Supplementary note: sequence changes in a 65-residue minibinder against a Bacteroidota zinc-ribbon domain protein

The target is a transposase zinc-ribbon domain-containing protein from Bacteroidota, and the sequence shown may be one domain of it. Zinc ribbons are small folds that typically hold a zinc ion between cysteine side chains.

Target sequence: MNEFKVYYNFFDEEEFCVQILKNIRQQQGVVCKKCENETHYWKNDKKKFECKKCNYRTSLKKDTIMENSNLPLQYWLSVIVYLNTTGENISALNLQKKLGHNRYEPIWLMLKKIKKISKTDLLNQISIIEHGKNNNLSLKKLK

The site considered here is mostly helical. Target residues V6, Y7, F10, F11, F16, I20, L21 and I24 give it a greasy, aromatic character, continued by L77, I80, V81 and I117. Acidic residues E3, D12 and E13 lie among them, with E13 in a loop. The binder has three helices, the first two separated by an acidic stretch.

Starting binder sequence: MSEEEEVEELFKAFLKAIRAIIKVFRGGDDDDDDDDDEDVIETLEELGELYELFKKRIDKYLKRQ

A model of the two together, with the target as the first chain:
Amino acid sequence: MNEFKVYYNFFDEEEFCVQILKNIRQQQGVVCKKCENETHYWKNDKKKFECKKCNYRTSLKKDTIMENSNLPLQYWLSVIVYLNTTGENISALNLQKKLGHNRYEPIWLMLKKIKKISKTDLLNQISIIEHGKNNNLSLKKLK
Amino acid sequence: MSEEEEVEELFKAFLKAIRAIIKVFRGGDDDDDDDDDEDVIETLEELGELYELFKKRIDKYLKRQ
């Protein structure tokens, strides 16, 4: 069974990925960088938030690790979810092959950024597991 | 082997993944309080639209077998 392919195909519709990120940012509250107003329109044709007061537009990726990336949201979301749910280790070369992407450096950089964040979360969850439930990790294999 | 048990396991995994995605968008500006399993589920249900988006996607994914 190809676990990464499952996650990759789960995010294969760009509009789904956009809606995820849009909803997350709306729940956090978008603050205009120009005038600090906190209310925005969502401009679906541009995939941006537009400040109701000064019309400044904030892109969906602004102030995230994805800000300067031209890689599809599918790549970002599938890898984030894969690493955080499976705990698997995947090399940049192997990931590049699984994605079918022809340039190595963007994939390596994406993976590095994701692993930095996921490692922090993973270490916290591993610490909890090691202190309280390490014996239960094998139950998933009984299926 | 129940498909509904597999669905529940996938749903829990994606709920945890949603938190990771949210952390990415917050730019590391989060308090790492939380979180019991009940708090996570309750928070996602309050988000409403995100929960429904994932639920519909999981249902579609399972039908593609």

All structures and binding outcomes in this note are computed from predicted interfaces; none has been measured. The starting binder has no reliably predicted placement on the target, so its contacts cannot be listed. Each mutant is compared with the running best, which is at first this starting sequence.

The first mutant carries L50G+R57P, both in helix 3 of the binder, where neither original residue has an assignable contact. The complex between the target and the L50G+R57P variant is predicted to bind less tightly than the running best, which stays unchanged. No reliable placement emerges, so contacts do not explain the result. Glycine and proline both tend to destabilize helices, which may contribute.

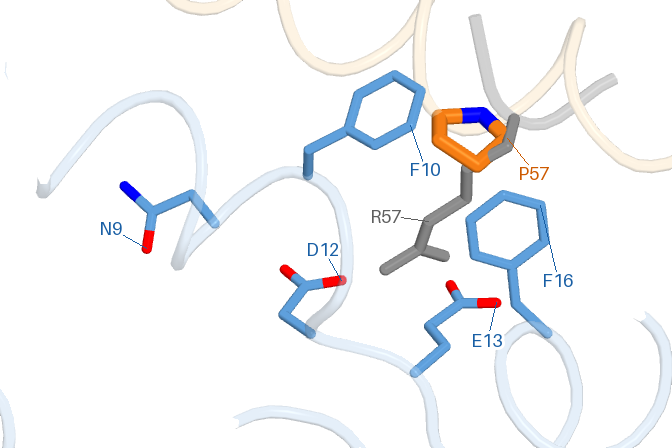
Close-up of R57P, with the old side chain in gray, the new one in orange and target residues N9, F10, D12, E13 and F16 in blue. Only one of the repeated predictions is pictured each time, with dashes for its possible hydrogen bonds; the text counts only contacts that most of the models share.

The next mutant combines F14Y+F25Y+R26I, all in helix 1, again with no assignable contacts beforehand. The sequence containing F14Y+F25Y+R26I is predicted to bind the target with about unchanged tightness, and the mutations are not kept. The placement remains uncertain, and no reason can be read from it.

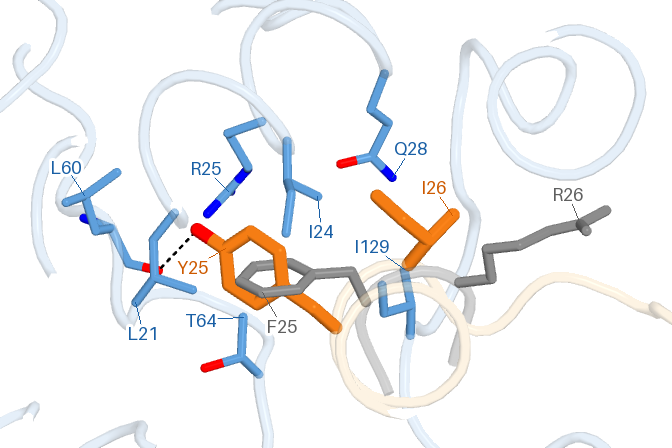
Close-up of F25Y and R26I, with the old binder laid onto the new pose and target residues L21, I24, R25, Q28, L60, T64 and I129 drawn.

The mutant I18M+L47Y changes helix 1 and the loop before helix 3; the contacts of I18 and L47 are likewise unknown. Adding I18M+L47Y to the binder should, by prediction, make binding far tighter, and both mutations are carried forward. A confident placement now appears. Y47 lies against target residues I24 and Q27, while M18 has no lasting contact. The broad aromatic ring of Y47 probably helps cover this patch, though the two mutations are not separated.

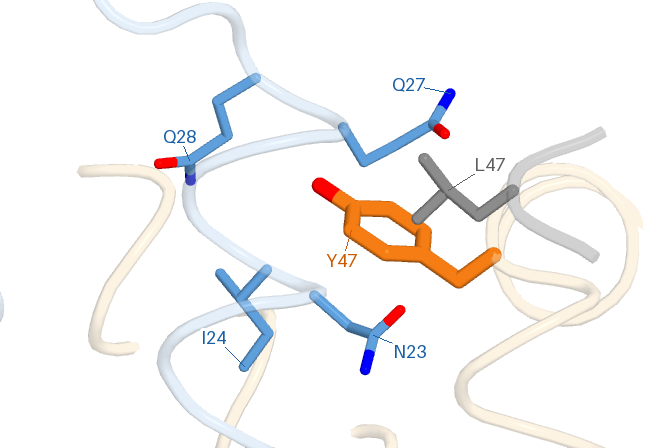
Close-up of L47Y, with target residues N23, I24, Q27 and Q28 drawn.

The following mutant is K23M+R57Q. K23, in helix 1, has no lasting target contact. R57, in helix 3, packs against F10 and F16, hydrogen-bonds to the backbone of N9 and F10, and forms a salt bridge with D12. Should K23M+R57Q be adopted, the target is expected to be held more tightly; both mutations are kept. Q57 retains the packing and the hydrogen bond to the F10 backbone but gives up the salt bridge, and M23 still touches nothing steadily. The contacts do not account for the gain, though they suggest that a polar, uncharged side chain is tolerated at 57.

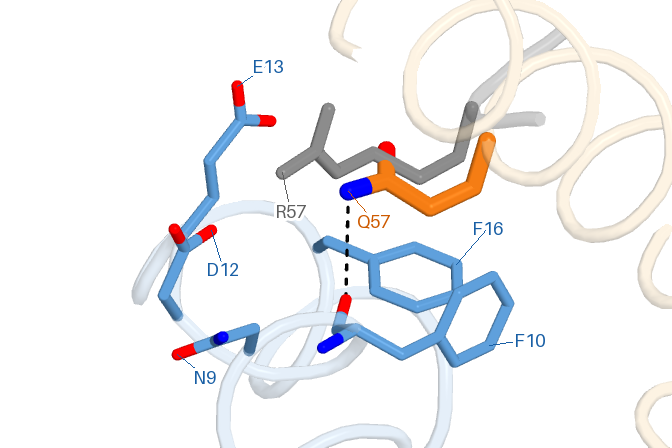
Close-up of R57Q, with target residues N9, F10, D12, E13 and F16 drawn.

R26L+L53A comes next. R26, at the end of helix 1, only grazes Q28, whereas L53, in helix 3, packs against Q19. The R26L+L53A variant is predicted to bind the target much worse, and the running best stands. L26 gains packing on I24 and Q27, but A53 makes only marginal contact with F16 and Q19. The whole pose shifts, and binder residues F14, I22 and F25 lose contacts with Y7, I24 and T64 respectively. That wider disturbance may outweigh the local gain at 26; neither mutation can be blamed alone.

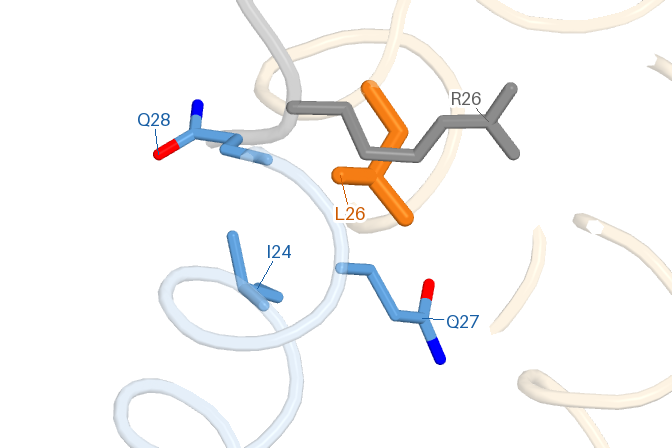
Close-up of R26L, with target residues I24, Q27 and Q28 drawn.

The single mutation F54Y alters a helix 3 residue that packs against F10, F16 and I20. The complex between the target and the F54Y variant is predicted to bind far less tightly than the running best, so F54 is retained. Y54 touches the same three residues, but the pose shifts. The added hydroxyl is plausibly unwelcome in such a nonpolar pocket.

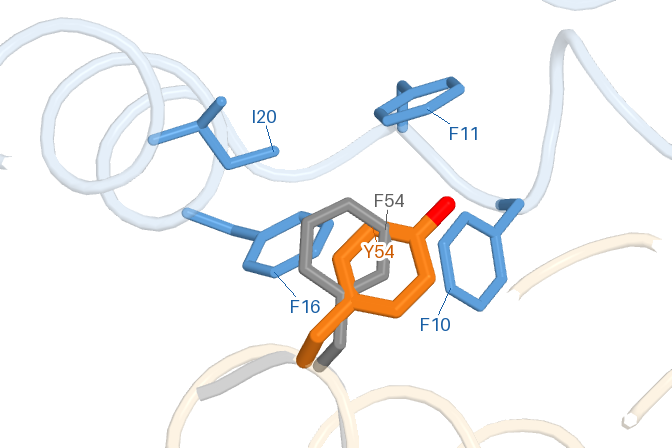
Close-up of F54Y, with target residues F10, F11, F16 and I20 drawn.

A13K lies in helix 1, where A13 makes only slight contact with Y7. The sequence containing A13K is predicted to bind the target more tightly, and the mutation is carried forward. K13 packs on Y7 and forms a salt bridge with E3, although Y61 of the binder loses its packing on N9. Opposite charges offer a simple likely reason for the gain.

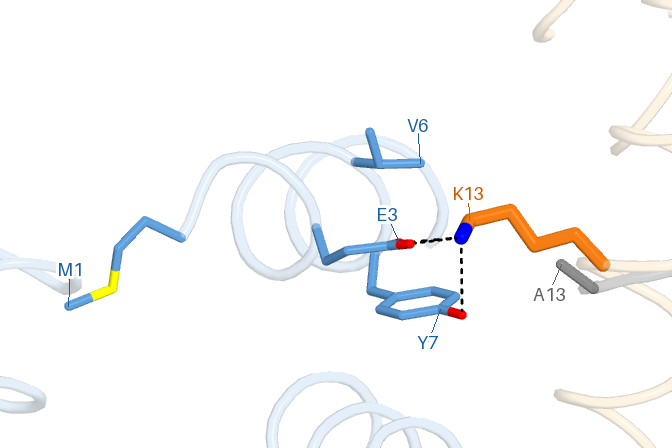
Close-up of A13K, with target residues M1, E3, V6 and Y7 drawn.

V24M also changes helix 1, at a valine packed against I80 and I117. Adding V24M to the binder should, by prediction, make binding weaker, and V24 stays. M24 keeps both contacts, and L53 gains one with F16, but the neighboring F25 loses its packing on I80. The longer side chain may crowd that neighbor.

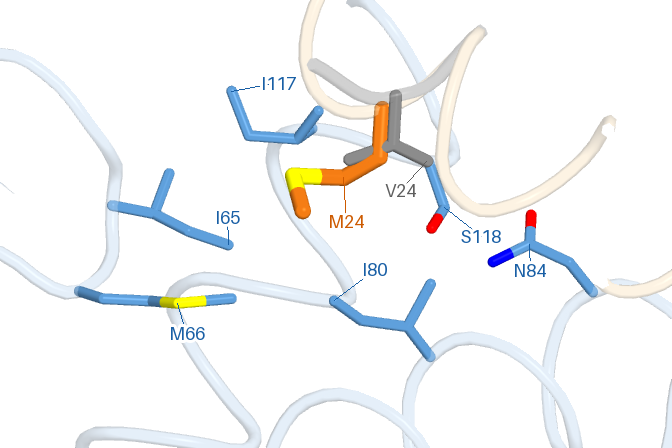
Close-up of V24M, with target residues I65, M66, I80, N84, I117 and S118 drawn.

Y47H returns to the loop tyrosine packed on I24 and Q27. Should Y47H be adopted, the target is expected to be held about equally tightly; the running best keeps Y47. H47 still packs on Q27 but not on I24, and the pose shifts. Histidine is also aromatic, which may be why the lost contact costs little.

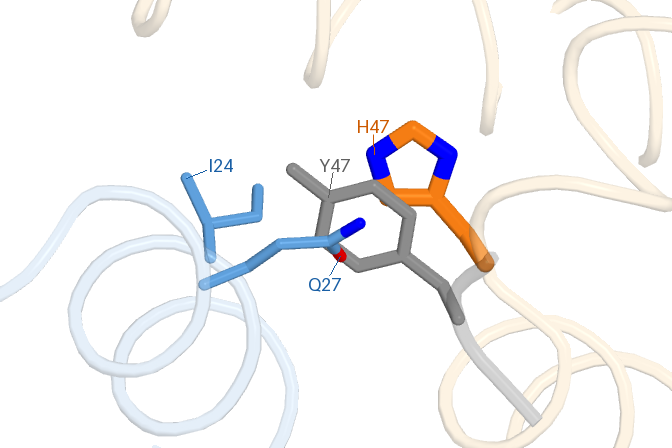
Close-up of Y47H, with target residues I24 and Q27 drawn.

I21L+L53A pairs a helix 1 mutation with one in helix 3. I21 packs on F11, L77 and V81, and L53 on Q19. The I21L+L53A variant is predicted to bind the target better, and both mutations are kept. L21 covers F11, I20, L77, I80 and V81, while A53 packs on F16. Binder residues A17 and M18 also gain contacts, with Y7 and with F16 and I20, despite losses at F25, E46 and L50. Fuller nonpolar coverage is a likely reason. L53A also occurs in the much weaker R26L+L53A mutant, so its effect appears to depend on context.

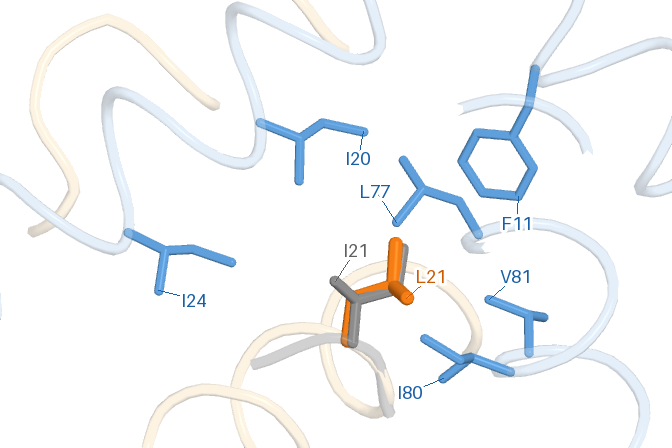
Close-up of I21L, with target residues F11, I20, I24, L77, I80 and V81 drawn.

F14L+I41E+Y61F touches all three helices. F14 packs on V6, Y7 and F10, I41 has no lasting target contact, and Y61 packs on N9 and F10. The complex between the target and the F14L+I41E+Y61F variant is predicted to bind less tightly than the running best, and none of the three is kept. L14 loses V6 while F61 gains it; E41 remains without contact. A17 and M18 lose their recent packing, which may explain the weakening, but the responsible mutation is not isolated.

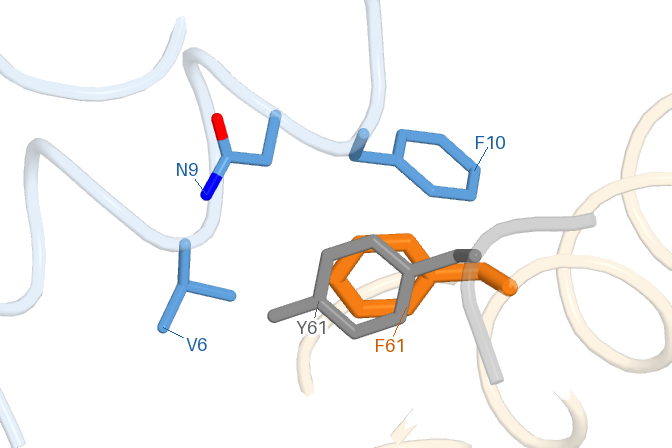
Close-up of Y61F in the triple mutant, with target residues V6, N9 and F10 drawn.

Y61F is then examined alone, starting from the same tyrosine contacts with N9 and F10. The sequence containing Y61F is predicted to bind the target with about unchanged tightness, and Y61 stays for now. F61 keeps both contacts, though K60 loses its packing on E13. The hydroxyl appears dispensable here.

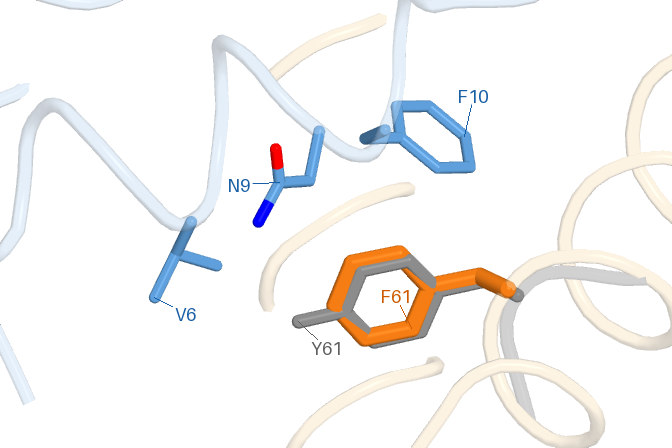
Close-up of Y61F as a single mutation, with target residues V6, N9 and F10 drawn.

M18Q+R64K replaces a helix 1 methionine packed on F16 and I20, and a helix 3 arginine that hydrogen-bonds to the N9 backbone and forms salt bridges with D12 and E13. Adding M18Q+R64K to the binder should, by prediction, make binding weaker, so neither is kept. Q18 has no lasting contact, and K64 retains only the D12 salt bridge. Lost nonpolar packing and lost polar contacts are both plausible causes.

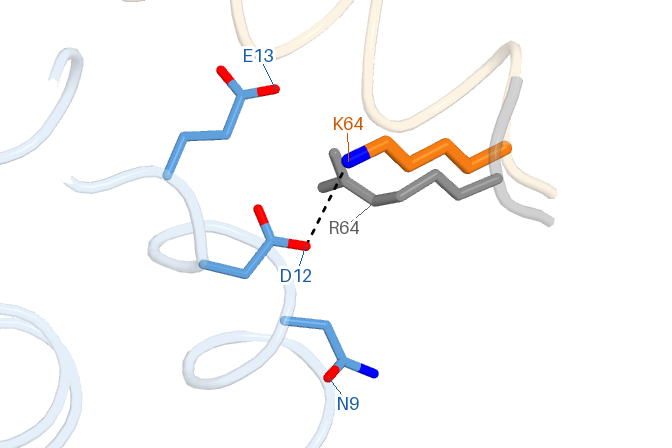
Close-up of R64K, with target residues N9, D12 and E13 drawn.

The mutant F25I+L50T+R64K begins with F25 packed on L21, I24, M66, L77 and I80, its backbone hydrogen-bonded to Q28. L50 packs on I20 and N23, and R64 has the polar contacts just described. Should F25I+L50T+R64K be adopted, the target is expected to be held far more weakly; the running best is unchanged. The reliable placement disappears, so no new contacts can be named. Loss of the large aromatic ring at 25 may matter, but the mutations are not separated.

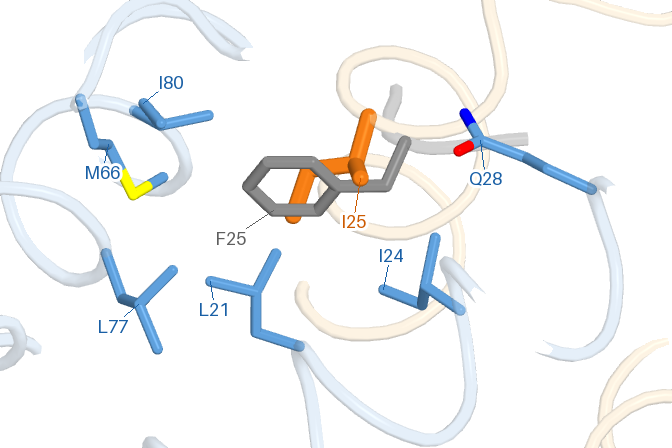
Close-up of F25I, with target residues L21, I24, Q28, M66, L77 and I80 drawn.

F14L+K16R+Y61F revisits two earlier mutations. F14 packs on V6, Y7 and F10, K16 merely brushes T85, and Y61 packs on N9 and F10. The F14L+K16R+Y61F variant is predicted to bind the target better, and all three mutations are carried forward. L14 keeps Y7 and F10, F61 adds V6, R16 has no steady contact, and K60 loses its packing on E13. F61 may make up for the V6 contact lost at 14, but the same exchange occurs in the weaker mutant with I41E, so it cannot be the whole explanation.

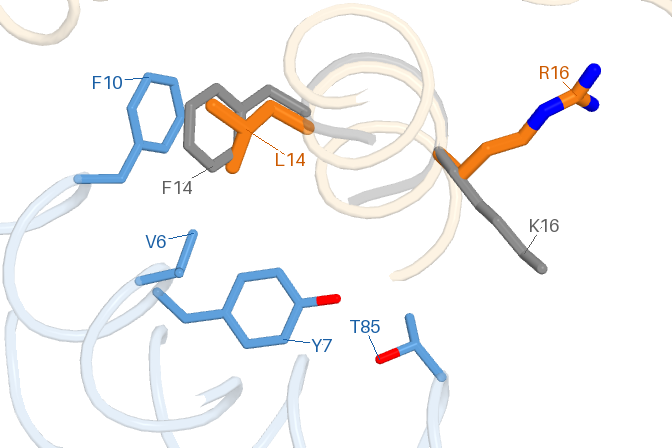
Close-up of F14L and K16R, with target residues V6, Y7, F10 and T85 drawn.

I58V trims a helix 3 isoleucine packed on F10. The complex between the target and the I58V variant is predicted to bind about as tightly as the running best, which keeps I58. V58 still packs on F10, so either branched nonpolar side chain seems adequate.

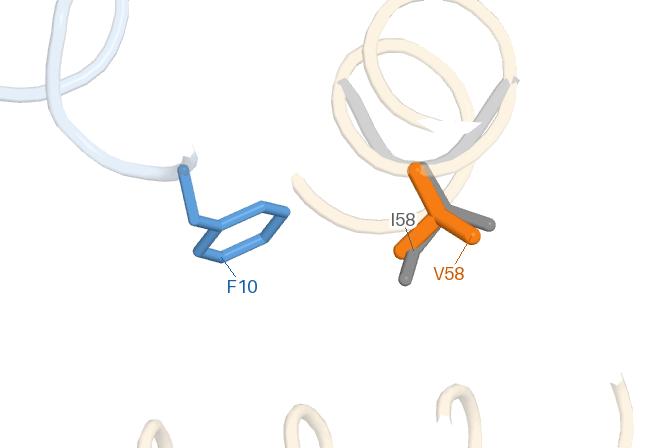
Close-up of I58V, with target residue F10 drawn.

V24K+A53V alters V24, which packs on I80 and I117, and A53, which packs on F16. The sequence containing V24K+A53V is predicted to bind the target far more loosely, and neither mutation is kept. K24 loses I117, V53 still reaches F16, and A17 and M18 lose their packing. A charged side chain probably suits the nonpolar I80 and I117 region poorly, although A53V may contribute.

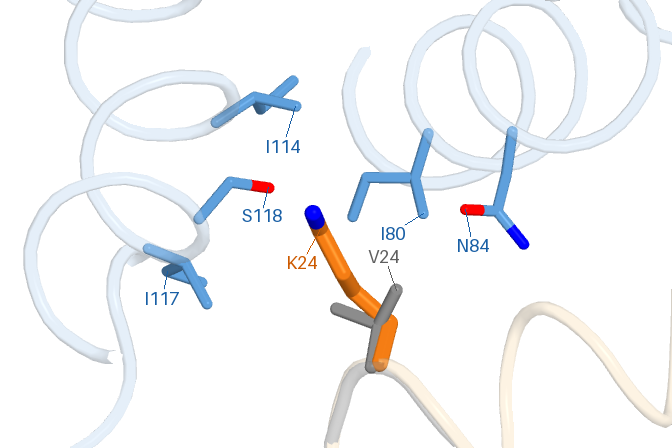
Close-up of V24K, with target residues I80, N84, I114, I117 and S118 drawn.

The overall best is therefore the F14L+K16R+Y61F mutant, which also carries A13K, I18M, I21L, K23M, L47Y, L53A and R57Q. It is predicted to bind far better than the starting sequence.

Final binder sequence: MSEEEEVEELFKKLLRAMRALIMVFRGGDDDDDDDDDEDVIETLEEYGELYEAFKKQIDKFLKRQ

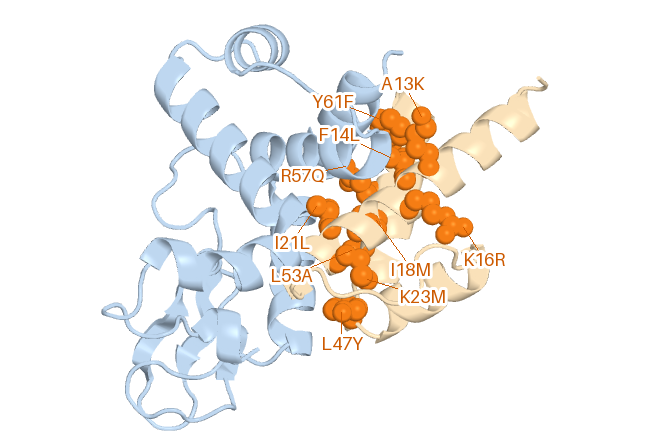
The whole final complex, with the target in pale blue, the binder in pale orange and side chains that differ from the start as orange spheres.

What this target wants, as far as the predictions favor it, is a nonpolar core with charge at its edges. In helix 1, L21, V24 and F25 cover the region around F11, L77, I80 and I117. Valine is favored over methionine at 24; lysine there and isoleucine at 25 appear only in much weaker combinations. M18 meets F16 and I20, and its replacement by glutamine accompanies weaker predicted binding. In helix 3, F54 should stay phenylalanine, while position 61 accepts tyrosine or phenylalanine and position 58 isoleucine or valine. An aromatic residue at 47 suits I24 and Q27. Around the rim, K13 pairs with E3, K60 with E13, and R64 with D12; arginine looks preferable to lysine at 64, though that swap is never tested alone. Q57 shows that an additional positive charge near D12 is not essential. The predictions advise against polar groups in the nonpolar core and, more tentatively, against glycine or proline within helix 3.